Designing a nanobody against a Planctomycetaceae STAS domain protein

The target is a STAS domain-containing protein from Planctomycetaceae, or possibly one domain of it: MYSCNKQGAISIIEGTDALALDYLEEIGGLFDECLNSGQPKIVFSFKNTPLVDSAGLEWLLDALEKCLISGGNLKLAAPNPLCEDILRITGFLSRFEVYPDTLSAVGSYTR

The starting binder is a 113-residue nanobody: DVQLQASGGGSVQAGGSLRLSCVASQNLFSLDTFGWYRQVPGSQRERVALINGDKAKSAGSVEGRFTISRDNAKNSIYLQMNNLKPEDSAVYYCRAFDLTIYWGQGTQVTVSS

The predicted pose of the binder on its target:
Amino acid sequence: MYSCNKQGAISIIEGTDALALDYLEEIGGLFDECLNSGQPKIVFSFKNTPLVDSAGLEWLLDALEKCLISGGNLKLAAPNPLCEDILRITGFLSRFEVYPDTLSAVGSYTR
Amino acid sequence: DVQLQASGGGSVQAGGSLRLSCVASQNLFSLDTFGWYRQVPGSQRERVALINGDKAKSAGSVEGRFTISRDNAKNSIYLQMNNLKPEDSAVYYCRAFDLTIYWGQGTQVTVSS
Repeated sequence: MYSCNKQGAISIIEGTDALALDYLEEIGGLFDECLNSGQPKIVFSFKNTPLVDSAGLEWLLDALEKCLISGGNLKLAAPNPLCEDILRITGFLSRFEVYPDTLSAVGSYTR
Repeated sequence: DVQLQASGGGSVQAGGSLRLSCVASQNLFSLDTFGWYRQVPGSQRERVALINGDKAKSAGSVEGRFTISRDNAKNSIYLQMNNLKPEDSAVYYCRAFDLTIYWGQGTQVTVSS
């Protein structure tokens, strides 16, 4: 289950399910709504996300590209140790801004 | 570096079937995620099916009609398209992901009523 919440101009996507194949259509729909708001300022929060698979990593790259083309960004927040290790091993920590918690990621857009 | 070659497009009457094929240049287990995408002129590419390992999922717009599959021995990914409709007419692309995105050339599918 995924949802999108707003904090000012910043959209926060988070859920309790894996960032994985079975959930990408739901996540993508929420994300597409965020893209239509000008310069997208989006946070994907891993706070309650137990796992990310190869399809989820692919989606993150596609989503980042869409944000950058529109003059915005996609930032990652609160990965658990497993998700953080996956992001590290795959080189994703150098491709995204990653924050230890959702508030830090949101705050980064206001600096 | 991975090269993908898509084929199997063509013209078909509504209600008919086609099978698209995509052959990879290398026999790699390292390619875990494959997809089929389609694009009509003036629109963004739309994902119609994805396979990750043994799990396959089709987009809601084609659910029940399109099935993605893979044959590792032939380095091939397939899209079986059944009960084709005129709105399925598009250029179809295969894509692979192994931390890098690889696109195949498009193959035209035209469905006439």

The site is mostly helical. The target offers hydrophobic side chains such as L21, L57 and L61, the small residues S54, A55 and T90, and several acids, including D22, D53, E58 and D62. At the start, the binder's CDR1 loop meets S54, CDR2 lies over L21, D22, D53 and A55, and CDR3 covers the stretch from S54 to D62 and reaches T90. Numbering is sequential along each chain and follows no antibody scheme. Both chains have an R95.

All structures and binding effects here are computed predictions, not experimental findings.

1. The first mutant carries K57->N and F97->N, a pair predicted to be strongly detrimental to binding. In the starting design, binder K57 rests against target L21 and hydrogen bonds to the backbone of D22, while binder F97 sits on target S54, L57, E58 and L61. Asparagine is probably too short for one job and too polar for the other. The mutant has no reliable pose, and either replacement could be responsible.

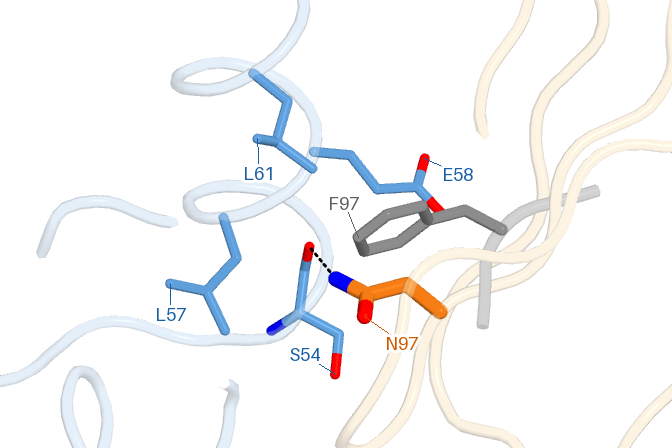
F97->N, with the old side chain in gray, the new one in orange, and target S54, L57, E58 and L61 in blue. In every panel, a dashed line is a polar contact in that particular model; the text follows the consensus of the predictions, so the two can differ.

2. The T33->K and K57->R changes seem to hurt predicted binding badly. Binder T33, in CDR1, makes a hydrogen bond to target S54, and a long, charged lysine may not fit in its place. Arginine keeps the charge at binder position 57 and looks milder, but the complex is too uncertain to show what either does.

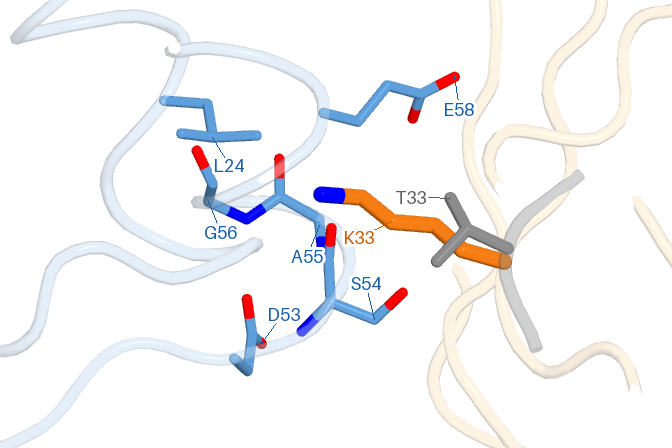
T33->K laid onto the earlier design's pose, near target D53, S54, A55 and E58.

3. Following D32->E and R95->T, the modelled complex shows severely impaired binding. Binder D32 only grazes target S54, whereas binder R95, in CDR3, forms salt bridges with target E58 and D62. Threonine has neither the charge nor the reach for those, which is the likelier explanation, though no dependable pose confirms it.

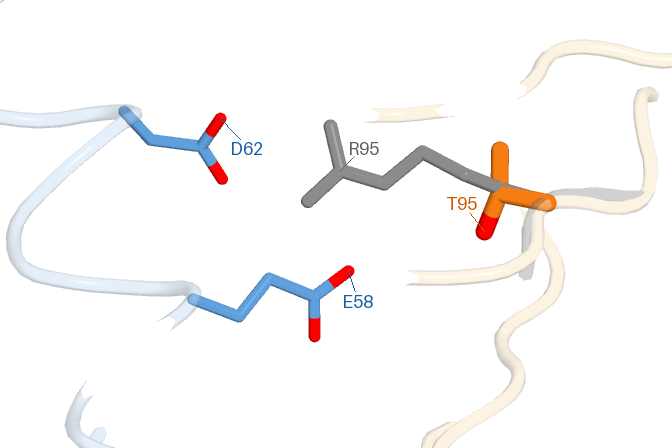
R95->T laid onto the earlier design's pose, with target E58 and D62.

4. As a result of F97->Y and I101->V, predicted affinity is lost. Tyrosine adds a hydroxyl to a ring lying against target L57 and L61, where a polar group may be costly to bury. Valine shortens a CDR3 residue that just brushes target D62. The new contacts cannot be placed with confidence.

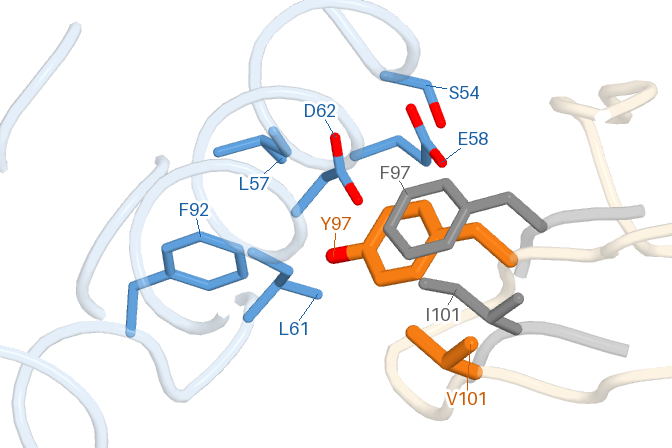
F97->Y and I101->V, with target L57, E58, L61 and D62.

5. Next come D32->Q and R95->W, and predicted affinity goes sharply down. Tryptophan is large, but it cannot supply the positive charge that binder R95 presents to target E58 and D62. That plausibly explains why no clear binding mode emerges. The starting nanobody remains the best design so far.

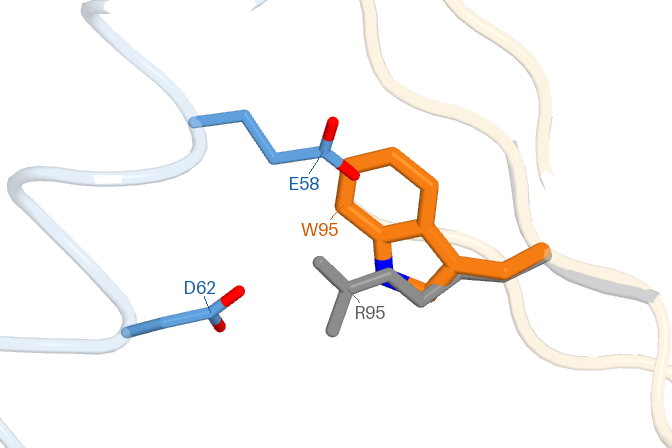
R95->W overlaid on the earlier design's pose, beside target E58 and D62.

6. With D32->Q and L99->F, the binder is expected to hold the target far more avidly. In CDR3, L99 lay against target T90, and F99 extends to target L57 and F92 too, keeping its backbone hydrogen bond to target R95. Binder Q32 now presses against target S54 and hydrogen bonds to it. Binder T33 moves its hydrogen bond from target S54 to E58, and binder F97 slips off S54. Both the larger ring and the longer, neutral amide may contribute. This becomes the best design so far.

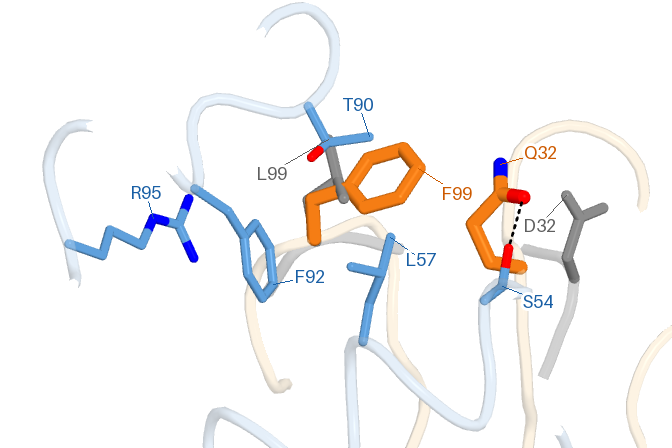
L99->F and D32->Q, with target S54, L57, T90, F92 and R95.

7. For predicted binding, N52->L and K55->R are beneficial. Binder N52 gives up a hydrogen bond to target D53 and a contact with A55, and leucine settles against target L21 and D53. Binder K55 had only a glancing hold by this stage, whereas arginine lies along target L21 and forms a salt bridge with D22. Binder K57 also gains a salt bridge to D22. CDR2 now seems better matched to a hydrophobic side chain next to an acid, and both replacements are carried forward.

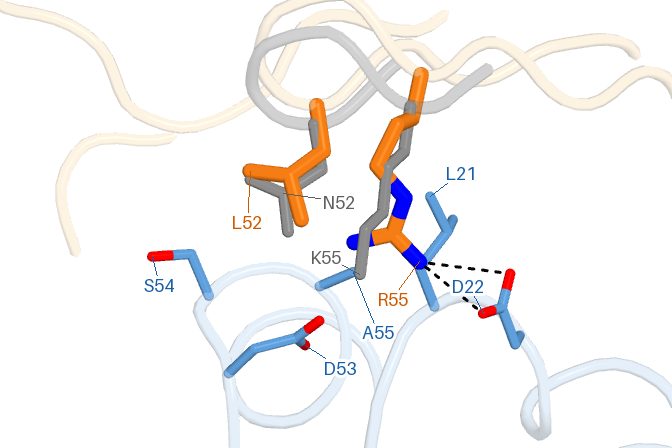
N52->L and K55->R, with target L21, D22, D53 and A55.

8. The L52->N and K57->R changes seem to hurt in the prediction. The restored asparagine hydrogen bonds to target D53 and S54, and arginine keeps the salt bridge to target D22. However, binder positions 52 and 55 both lose their packing against target L21, and binder Q32 loses its hydrogen bond. Covering L21 may be worth more than the new polar contacts. Neither replacement is kept.

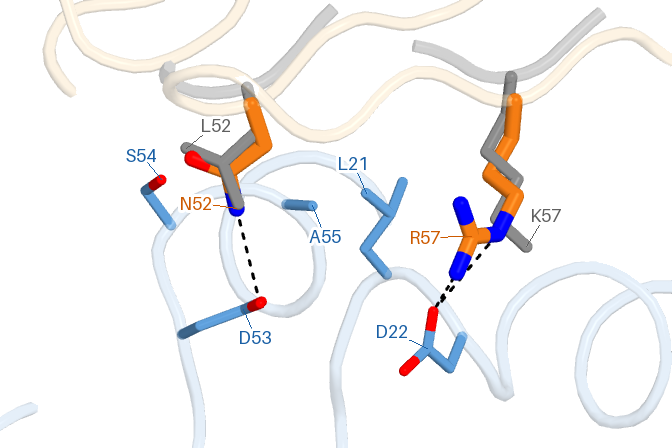
L52->N and K57->R, with target L21, D22, D53 and S54.

9. Following R55->Y and F99->M, computed binding is greatly impaired. Tyrosine cannot reproduce the salt bridge from binder R55 to target D22, and flexible methionine lacks the flat ring that binder F99 sets against target L57 and T90. With two parts of the interface altered and no trustworthy pose, the effects cannot be separated.

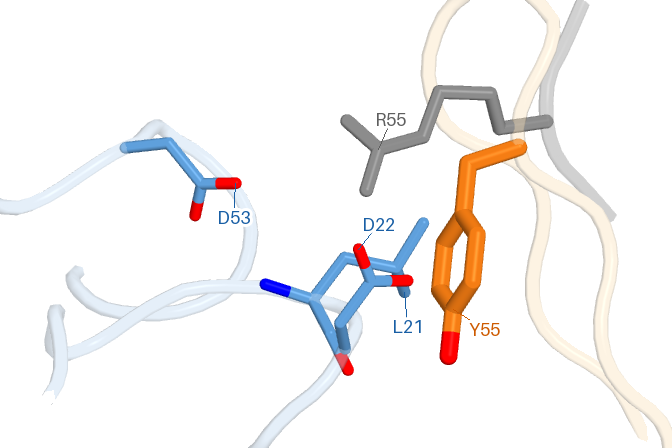
R55->Y laid onto the earlier design's pose, with target L21, D22 and D53.

10. As a result of L50->F and K57->R, little predicted affinity is gained or lost. In CDR2, phenylalanine keeps the contact with target L21 and adds A55, while binder F97 loses a contact with target S54. Arginine meets target L21 and D22 much as lysine does. It appears tolerable here, which casts suspicion on its partner replacements in mutants 2 and 8. The best design so far is still mutant 7.

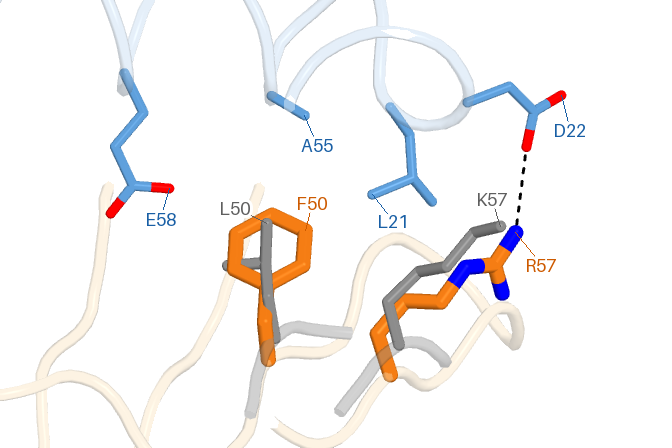
L50->F and K57->R, with target L21, D22, A55 and E58.

11. This mutant combines T33->R and K57->G, and computed affinity drops steeply. Binder T33 is tucked against target S54 and A55 and hydrogen bonds to E58, so arginine may be too bulky despite its complementary charge. Glycine removes the side chain that engaged target L21 and D22. Either could explain the absence of a settled pose.

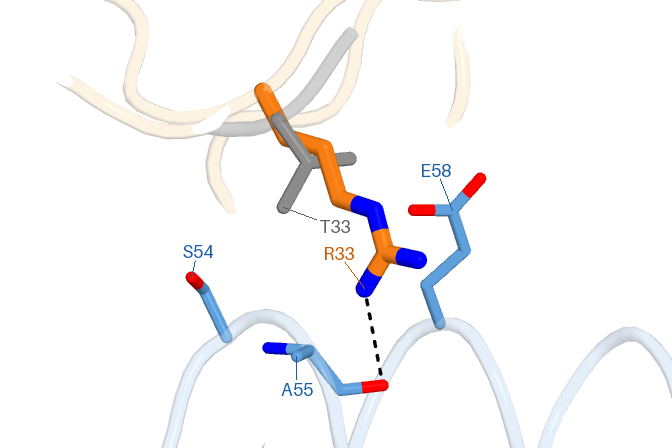
T33->R, with target S54, A55 and E58.

12. With L31->F and D98->N, the binder is predicted to grip the target more avidly. Neither position, in CDR1 and CDR3 respectively, makes lasting contact with the target before or after. A backbone hydrogen bond appears between binder framework residue G60 and target E25, but it also appeared in mutant 8. The contacts do not really explain this gain, though altered loop shape or one less negative charge near an acidic site might. Both replacements join the best design so far.

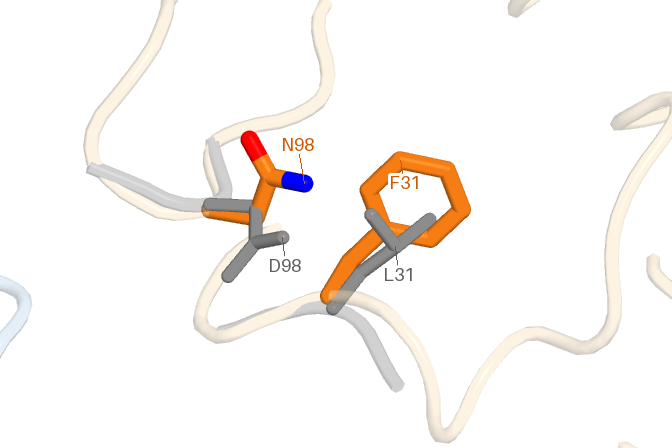
L31->F and D98->N, with no target residue close enough to draw.

13. For modelled binding, L50->P and R55->Q are highly detrimental. Binder L50 was only lightly in contact, but R55 held target L21 and D22, and neither new residue keeps a steady contact. Binder L52 and K57 also lose their packing on this patch. The missing charge could loosen CDR2, as could a backbone distorted by proline.

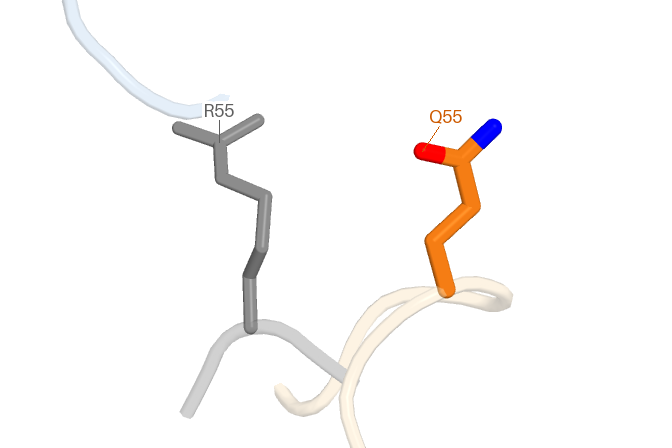
R55->Q, with the old binder laid onto the new pose and no target residue close enough to draw.

14. The F97->I and F99->I changes seem to hurt a great deal in the prediction. Between them, the binder's two rings cover target L57, E58, L61, T90 and F92. Isoleucine is also hydrophobic, but it is smaller and branches near the backbone, so size and shape probably matter at one or both positions. No convincing pose is found.

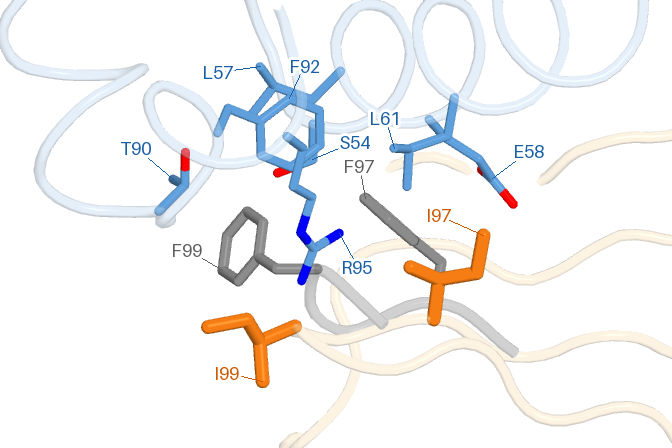
F97->I and F99->I laid onto the earlier design's pose, with target L57, L61, T90 and F92.

15. Following L52->N and F99->G, the complex shows much weaker predicted binding. Glycine keeps the backbone hydrogen bond to target R95 but has no side chain to set against L57, T90 and F92. Asparagine trades contact with target L21 for a hydrogen bond to D53. Binder Q32 also loses its hydrogen bond, R55 its packing and K57 its salt bridge, suggesting that the interface loosens broadly.

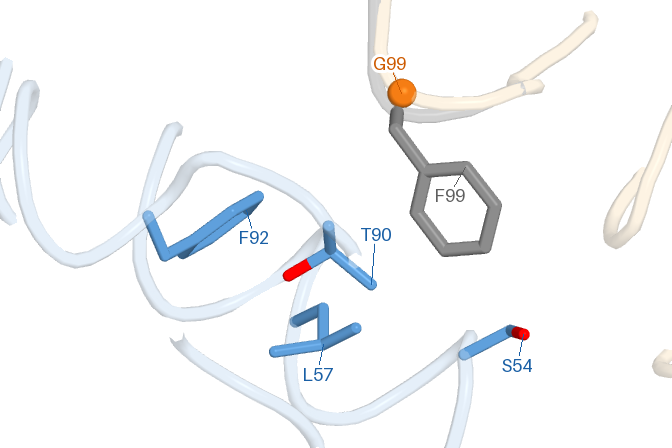
F99->G, with target S54, L57, T90 and F92.

16. As a result of Q32->D and F99->G, modelled affinity is lost. Aspartate keeps both the hydrogen bond and the packing that glutamine made with target S54, while glycine again retains only its backbone bond to target R95. The missing ring is the likelier cause. The drop is smaller than in mutant 15, which fits with L52->N having done additional harm there.

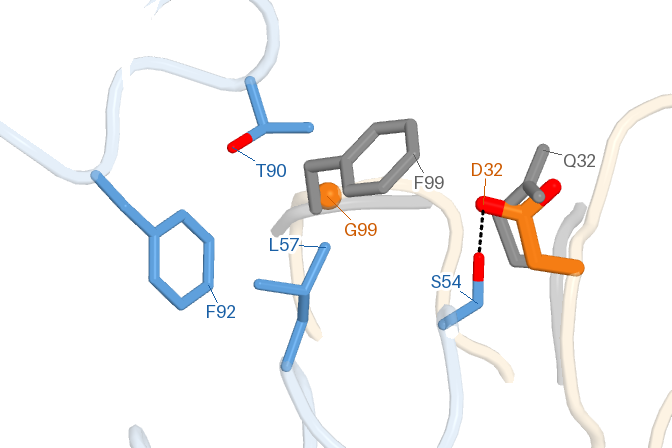
F99->G and Q32->D, with target S54, L57, T90 and F92.

The best design overall is mutant 12, which is predicted to bind far better than the start and has a confidently modelled interface. It carries L31->F, D32->Q, N52->L, K55->R, D98->N and L99->F.

Its sequence is: DVQLQASGGGSVQAGGSLRLSCVASQNLFSFQTFGWYRQVPGSQRERVALILGDRAKSAGSVEGRFTISRDNAKNSIYLQMNNLKPEDSAVYYCRAFNFTIYWGQGTQVTVSS

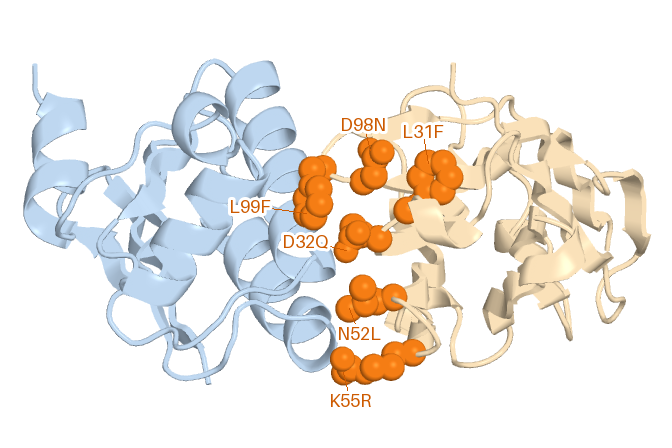
The whole final complex, with the target in pale blue, the binder in pale orange, and side chains that differ from the start as orange spheres.

For this target, the predictions favor a binder that covers two hydrophobic patches and places positive charges by the acids beside them. In CDR3, that means phenylalanines at 97 and 99 over target L57, L61, T90 and F92, with binder I101 against L61 and binder R95 paired with target E58 and D62. In CDR2, it means leucine at 52 against target L21, and long, basic side chains at 55 and 57 that lie along that leucine and reach target D22. Lysine or arginine appears acceptable at 57.

Between the patches, the predictions favor a small, polar threonine at binder position 33 and a residue at 32 that can hydrogen bond to target S54. Binder framework residues R45 and G60 add contacts with target E65 and E25, respectively. Binder F31 and N98 are favored as a pair, for unclear reasons.

Since every replacement came with a partner, lessons about single positions are inferences. With that caution, the predictions argue against long, charged residues at binder position 33, proline at 50, a return to asparagine at 52, loss of positive charge at 55, 57 or 95, and smaller or more polar substitutes for the rings at 97 and 99.